Interviewer: Which surface does this minibinder cover on its target, a PfkB family carbohydrate kinase from Methylocystis hirsuta?

Target: MADIVTLTLNPSIDTSTSVDRVAPIYKLRCGAPHRDPGGGGINVARVAIRFGADVEALCAGVTGELLRRLIDRAGIPNRIIQVSDETRESFTMFENATEHEYRFVLPGPQLHEEEWASMPRRAWRPRK

Starting binder: MFIISSKDKDLSLKVARELFGDDPKKVEIKDLKDGMYELVIRDPDDDAEIEIDEDGEIIIINR

Co-folded model of the target and the binder:
Amino acid sequence: MADIVTLTLNPSIDTSTSVDRVAPIYKLRCGAPHRDPGGGGINVARVAIRFGADVEALCAGVTGELLRRLIDRAGIPNRIIQVSDETRESFTMFENATEHEYRFVLPGPQLHEEEWASMPRRAWRPRK
Amino acid sequence: MFIISSKDKDLSLKVARELFGDDPKKVEIKDLKDGMYELVIRDPDDDAEIEIDEDGEIIIINR
């Protein structure tokens, strides 16, 4: 039974990779990508597990299976609410030559109020 | 924006401070009648990112 339940209304697929140098104009051939689940409630759940809590991350705004697999691989107990719009993404490029990061945050879908307002409140709260 | 529902107020605040610091403007706490707490967190940049390093330390990336 979870001590903490988090609700992330607009989770993300966070992709990171590297390149020797970021340069305009050219096609950049990057290293193998790493993907993590992202979103505030997912991050809270991850940290809370490190503090020894039982958690469940409820994620709305998920399309397809990729984000769910990423959350499962991160060891975060979860429930997924699938929606019609695509899951948002972020992309991080580490520049090896300078040790600088370039972070690209893509706009996410708008979760329609009808999609989340109809969710039963008890479905995402800890049990007493 | 994301929501935390919790029976453990002190733990929830500890986690929130780790991720967002001590900025009370970003965290709204509602004391529910049945011994539960609801924290609503508003982040204009949507979310902070975290990593856990080899030593188990939490690193916050989006600050």

Designer: An exposed strand and the helix beside it. The binder's first strand pairs with target V5 and L7, while its helix lies against target V44, V47 and F51. All structures and outcomes here are computed predictions about the interface, not measurements.

Interviewer: True or false: A48→L + I58→V would cost the binder some binding.

Designer: False; predicted binding is retained, and the starting design remains the incumbent. Binder loop position 48 still hydrogen-bonds to target N43 through its backbone, and the smaller valine on strand 5 still reaches target V47.

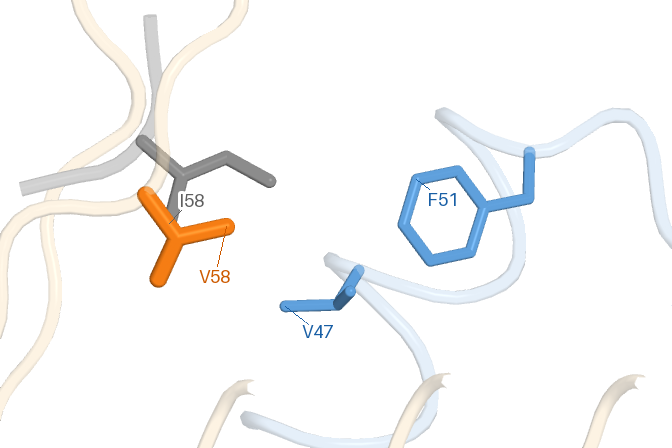
I58→V near target V47 and F51, with the old side chain gray, the new one orange and target residues blue. The close-ups each come from a single predicted structure, whose polar contacts are dashed; the text goes by what most predictions agree on, which may be fewer bonds.

Interviewer: Is F2→H + K7→M + E38→N + E49→D likely to make the binder stickier?

Designer: No, it is predicted to be less sticky, with no reliable placement. Binder F2, on the first strand, covers target G40, G41 and V44. Glycines leave room for a broad nonpolar ring, so polar histidine may suit them poorly, though any of these mutations could contribute.

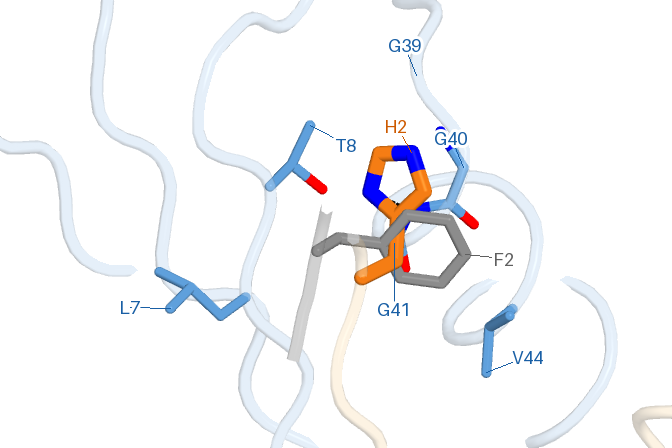
F2→H beside target G40, G41 and V44.

Interviewer: Is L11→E + D47→E + I61→V an upgrade?

Designer: No, a predicted downgrade, and the docking becomes uncertain. L11 in the binder's helix nestles among target I4, F51 and A53, where a charge is plausibly costly. Lengthening binder D47 might also disturb its salt bridge to target R88.

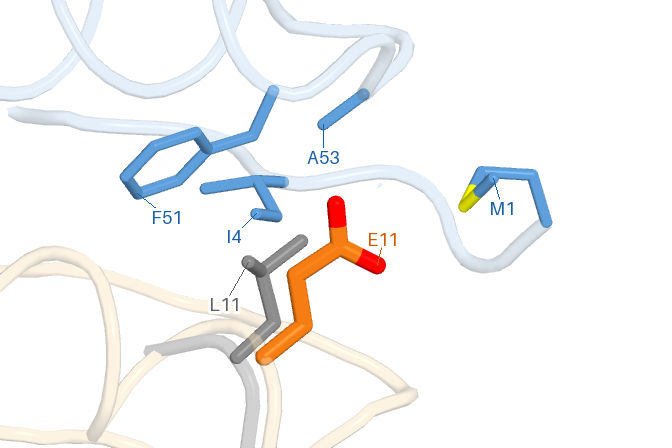
L11→E near target I4, F51 and A53.

Interviewer: If we make I3→T + A48→V + E49→F, do we lose affinity?

Designer: Yes, predicted affinity falls, and no dependable complex emerges. Threonine offers less nonpolar surface than binder I3, which touches target L7 and W124. Phenylalanine cannot keep binder E49's salt bridge to target R103, though it removes a like charge near target D14.

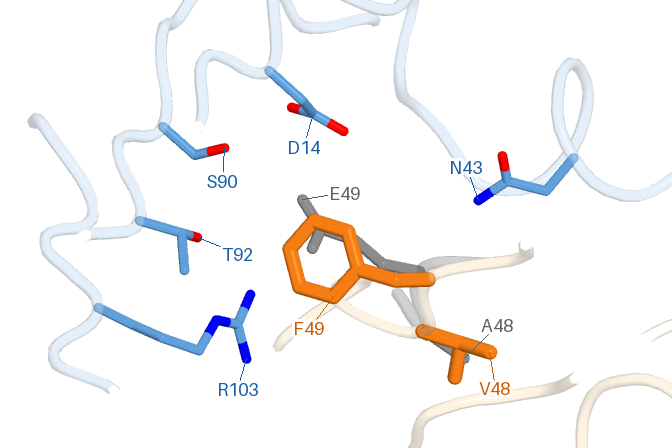
E49→F and A48→V near target D14, N43 and R103.

Interviewer: True or false: K14→M + E18→N + N62→W would weaken binding.

Designer: False; modelled binding holds, and the incumbent stays. In the binder's helix, methionine meets target F51 as lysine does, suggesting that the hydrocarbon stretch makes this contact. Positions 18 and 62 give up only glancing contacts.

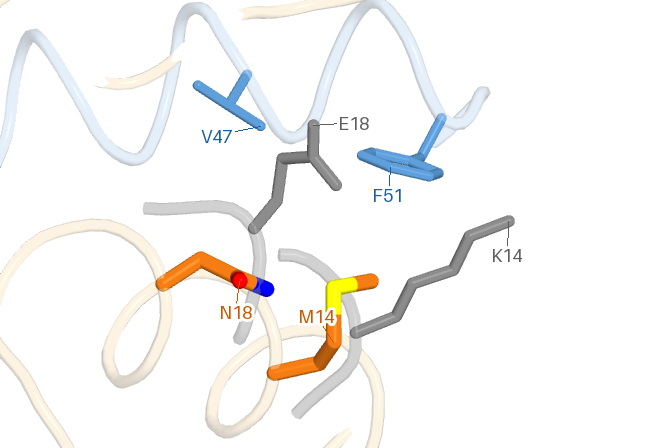
K14→M and E18→N beside target V47 and F51.

Interviewer: Would F2→P + D46→E + I58→L make it stickier?

Designer: No, likely less sticky; the prediction cannot settle on a pose. Proline removes the ring over the target's glycines and, lacking a backbone NH, tends to disrupt strands. That makes it a likelier suspect than the conservative changes beside it.

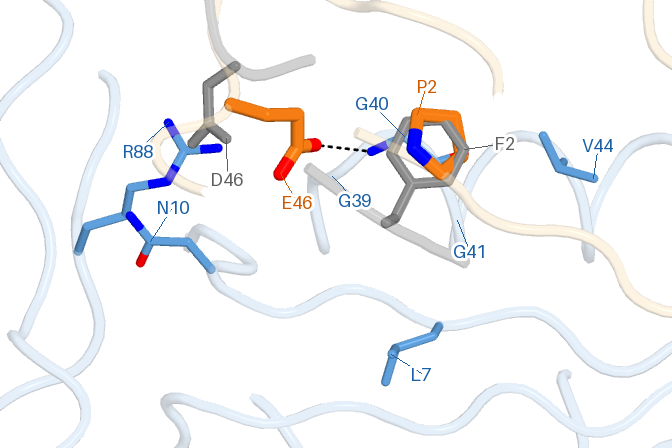
F2→P and D46→E near target G40, G41, V44 and R88.

Interviewer: Does L19→Q + I59→K count as an upgrade?

Designer: Yes, a large predicted upgrade, and this mutant becomes the incumbent. The pose shifts. Glutamine in the binder's helix keeps leucine's contacts with target N43 and V44 but leaves V47. Binder E18 now rests against target V47 and F51, and binder D45's backbone bonds to target R88. Position 59, on strand 5, has no lasting target contact either way. The repositioning may explain the gain, but neither mutation can be credited alone.

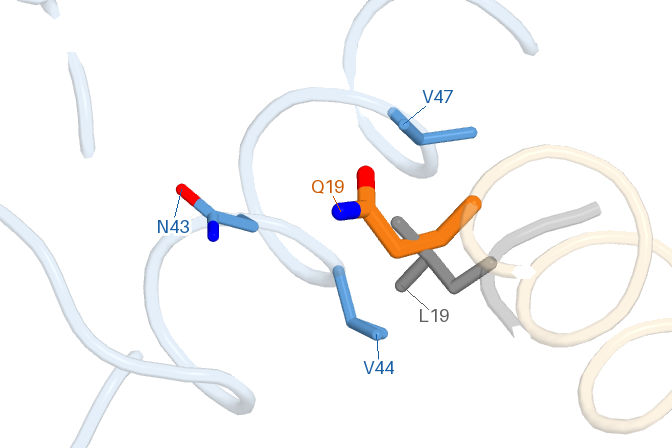
L19→Q beside target N43, V44 and V47.

Interviewer: With F2→S + I3→M + I58→M, does affinity drop?

Designer: Yes, predicted affinity falls sharply, without a trustworthy pose. Serine is probably too small to cover the glycine patch. Methionines also replace strand-favoring isoleucines at binder position 3, against target L7, and position 58, now against target W124.

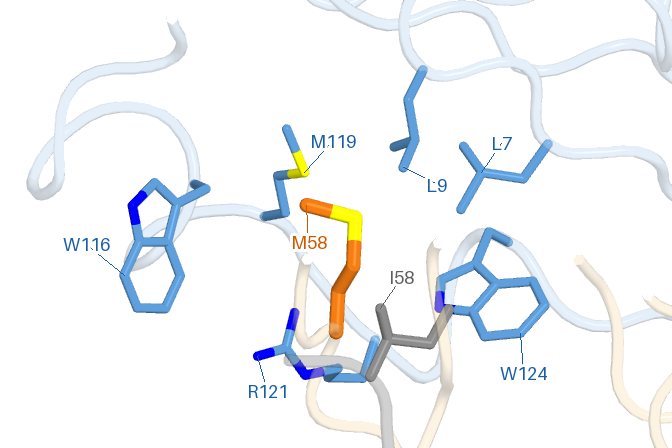
I58→M laid onto the earlier design's pose, near target W116, R121 and W124.

Interviewer: True or false: E18→R + M36→E would cost some binding.

Designer: True, much predicted binding is lost. Arginine keeps binder position 18 against target V47 and F51, but reverses its charge. On strand 3, glutamate gives up methionine's contact with target P126 and only grazes that region, while binder S5 also loses P126. The weakened hold there may contribute.

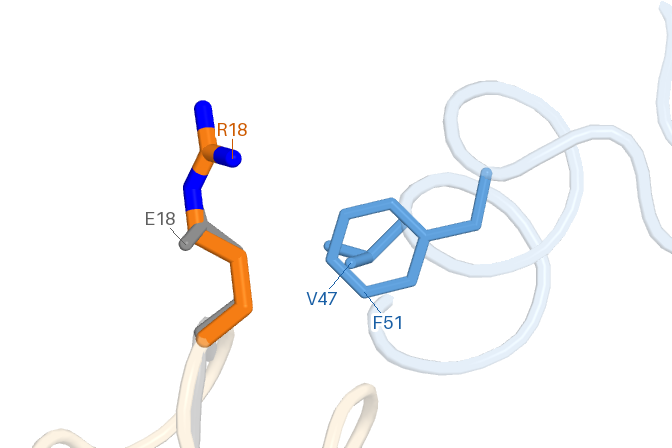
E18→R beside target V47 and F51.

Interviewer: Is V15→L + M36→E + A48→L + I58→V likely to be stickier?

Designer: Yes, it is predicted to be stickier and takes over as incumbent. Binder L15 sets a larger side chain against the same target V44, V47, A48 and F51. Binder L48 reaches target L111 as well as L9, and binder V58 lies against target W116 and W124. This time binder E36 forms a salt bridge with target R125, so its value seems to depend on the accompanying mutations.

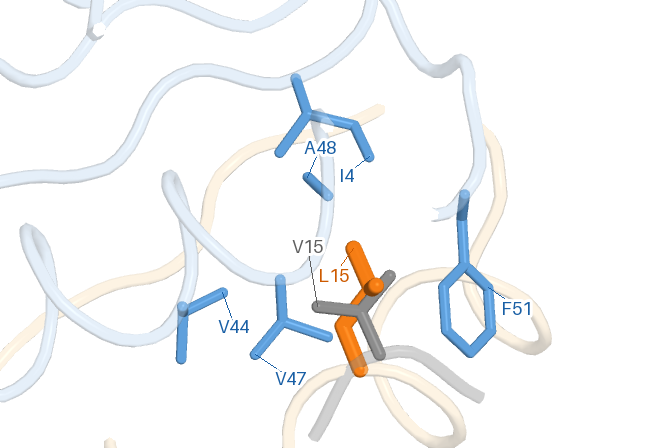
V15→L among target V44, V47, A48 and F51.

Interviewer: Would you call F2→W + I3→V + L11→I + L48→F an upgrade?

Designer: No, a steep predicted downgrade, with no convincing docking. All remain hydrophobic, so shape is the likely problem. Tryptophan may crowd the target's glycines, phenylalanine may fit poorly by target L9 and L111, and the other changes reshape contacts with target L7 and I4.

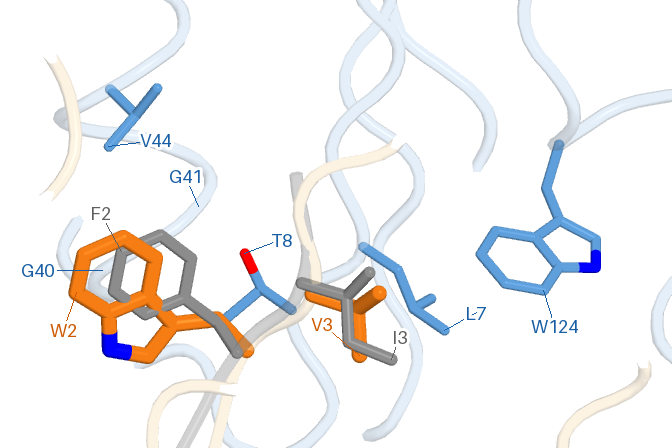
F2→W and I3→V near target L7, G40, G41 and V44.

Interviewer: If we make K14→Y + L15→V + Q19→H, do we lose affinity?

Designer: No, predicted affinity is kept, and so is the incumbent. Along the binder's helix, tyrosine still meets target F51, valine withdraws from target A48 and F51, and histidine leaves target N43 and V44. Binder L11 gains F51 and binder K7 gains a backbone bond to target D3, which may compensate.

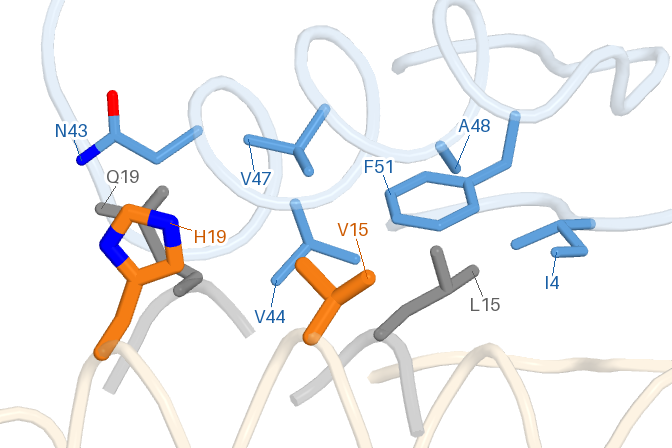
L15→V and Q19→H near target N43, V44, V47 and F51.

Interviewer: True or false: K7→R + I52→V + E57→N would reduce binding.

Designer: False; it gains predicted binding and becomes the incumbent. In the loop after the binder's first strand, arginine keeps lysine's contact with target K128 and adds a hydrogen bond to the backbone of target R127. That plausibly helps, though it is not isolated. Binder position 52 stays off the target, and N57 gives up a salt bridge to target R121.

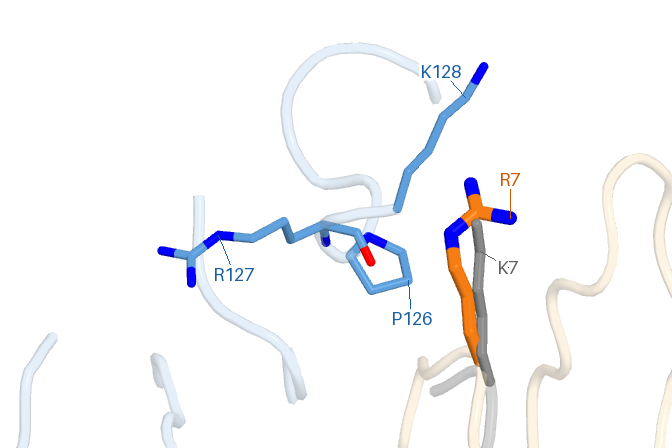
K7→R beside target P126, R127 and K128.

Interviewer: Should L32→M + R63→K make it stickier?

Designer: No, the prediction is less sticky. Binder L32 on strand 2 brushes target R121, and the terminal R63 brushes target N10 and P109. Both contacts fade, and binder L48 loses target N10. Such small changes only partly explain the decline.

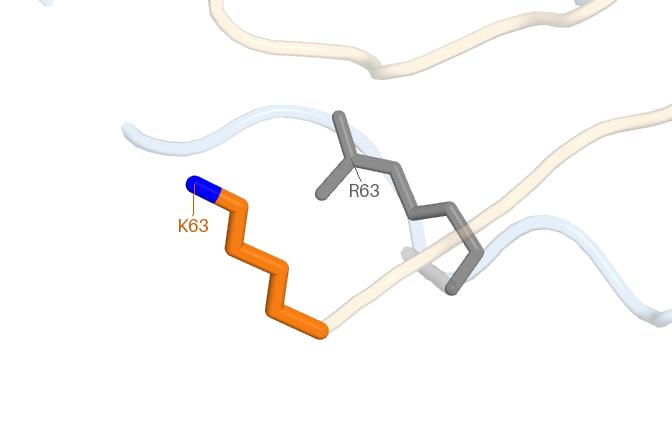
R63→K with the old binder laid onto the new pose and no target residue close enough to draw.

Interviewer: Is I4→W + E36→Y an upgrade?

Designer: No, a large predicted downgrade, with the binder's position unresolved. Tryptophan may be too bulky where binder I4 meets target V44. Tyrosine also cannot make the salt bridges that binder E36 now forms with target R121 and R125.

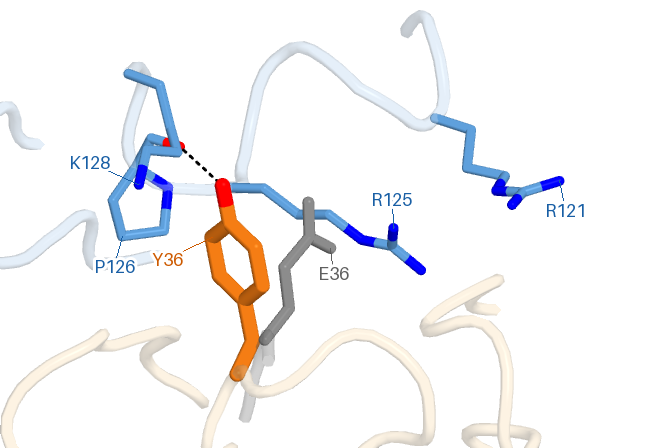
E36→Y near target R121 and R125.

Interviewer: Do we lose affinity with L15→I + E36→D + E38→K + D46→K?

Designer: Yes, predicted affinity falls steeply, and no pose is credible. Binder E36 and E38 both pair with target R121, so shortening one and making the other positive probably undermines that attraction. Binder D46's hydrogen bond to target N10 is also at risk, and isoleucine reshapes the helix contact.

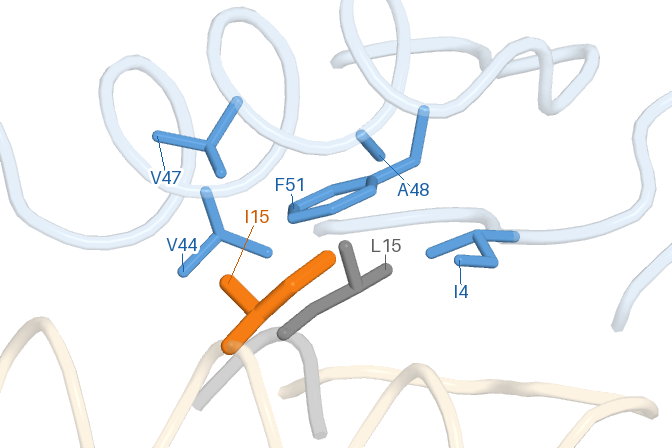
L15→I among target V44, V47, A48 and F51.

Interviewer: True or false: K14→W + V58→Y would cost binding.

Designer: True, predicted binding drops heavily. Tryptophan at binder position 14 loses target F51. Tyrosine at 58 adds target L7 and R121 to valine's contacts, but binder S5 loses target W124 and binder E36 loses its bridge to R121. The larger ring may displace useful neighbors.

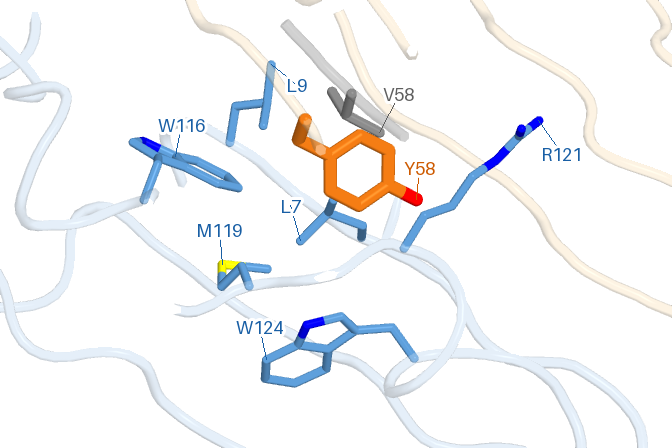
V58→Y among target L7, W116, R121 and W124.

Interviewer: Is L15→I + D43→P likely to be stickier?

Designer: No, it is predicted to be far less sticky. Isoleucine touches the same target residues as leucine, while proline removes the hydrogen bond from binder loop residue D43 to the backbone of target G40. Binder E18 also leaves target V47 and F51. The lost bond or a stiffer loop may matter, but isoleucine's fit cannot be excluded.

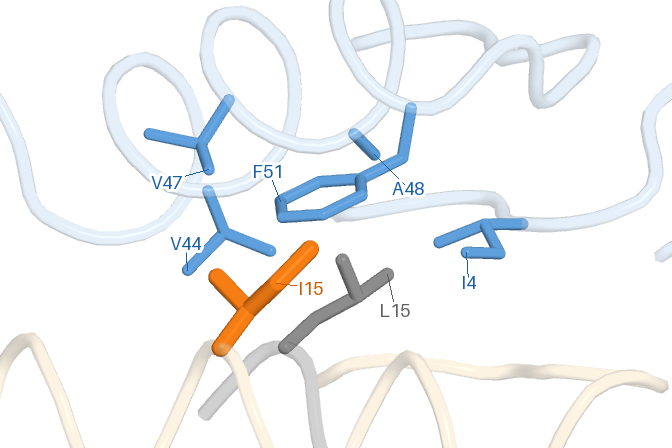
L15→I against target V44, V47, A48 and F51.

Interviewer: Is F2→M + R63→K an upgrade?

Designer: No, a large predicted downgrade. Methionine still covers target G40, G41 and V44, yet binder D43 and D45 lose their hydrogen bonds to target G40 and R88. A flexible chain may seat the binder less well than a flat ring, although R63→K, again losing its light contacts, also appears in an earlier weaker mutant.

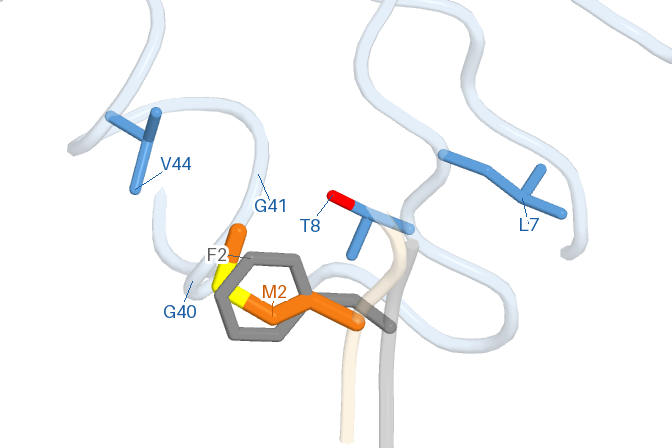
F2→M beside target G40, G41 and V44.

Interviewer: Which design comes out best, and what does this target want?

Designer: The best carries L19→Q + I59→K, then V15→L + M36→E + A48→L + I58→V, then K7→R + I52→V + E57→N. Its predicted binding is far better than the start's, with a confidently modelled interface.

Final binder: MFIISSRDKDLSLKLAREQFGDDPKKVEIKDLKDGEYELVIRDPDDDLEIEVDEDGNVKIINR

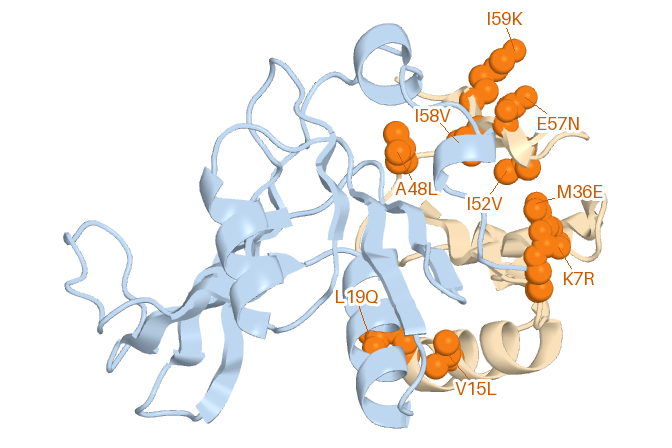
The whole final complex, with the target pale blue, the binder pale orange and side chains that differ from the start as orange spheres.

Designer: The predictions favor a first strand paired through binder I3 and S5 with target L7 and V5, with phenylalanine at position 2 over the glycines. They favor moderate-sized hydrophobic side chains at binder 4, 11 and 15 against target V44, I4 and F51, and at 48, 58 and 60 around target L9, L111, W116 and W124.

Around that core, they favor glutamates at binder 36 and 38 facing the target's arginines, aspartates at 43, 45 and 46 for polar contacts, and arginine at 7. Binder 14 and 19 tolerate some variety.

They disfavor replacing F2, charging L11, adding proline at 43, removing the negative charges at 36 and 38, and putting large rings at 4, 48 or 58. Because mutations always come in groups here, each single-residue preference remains an inference.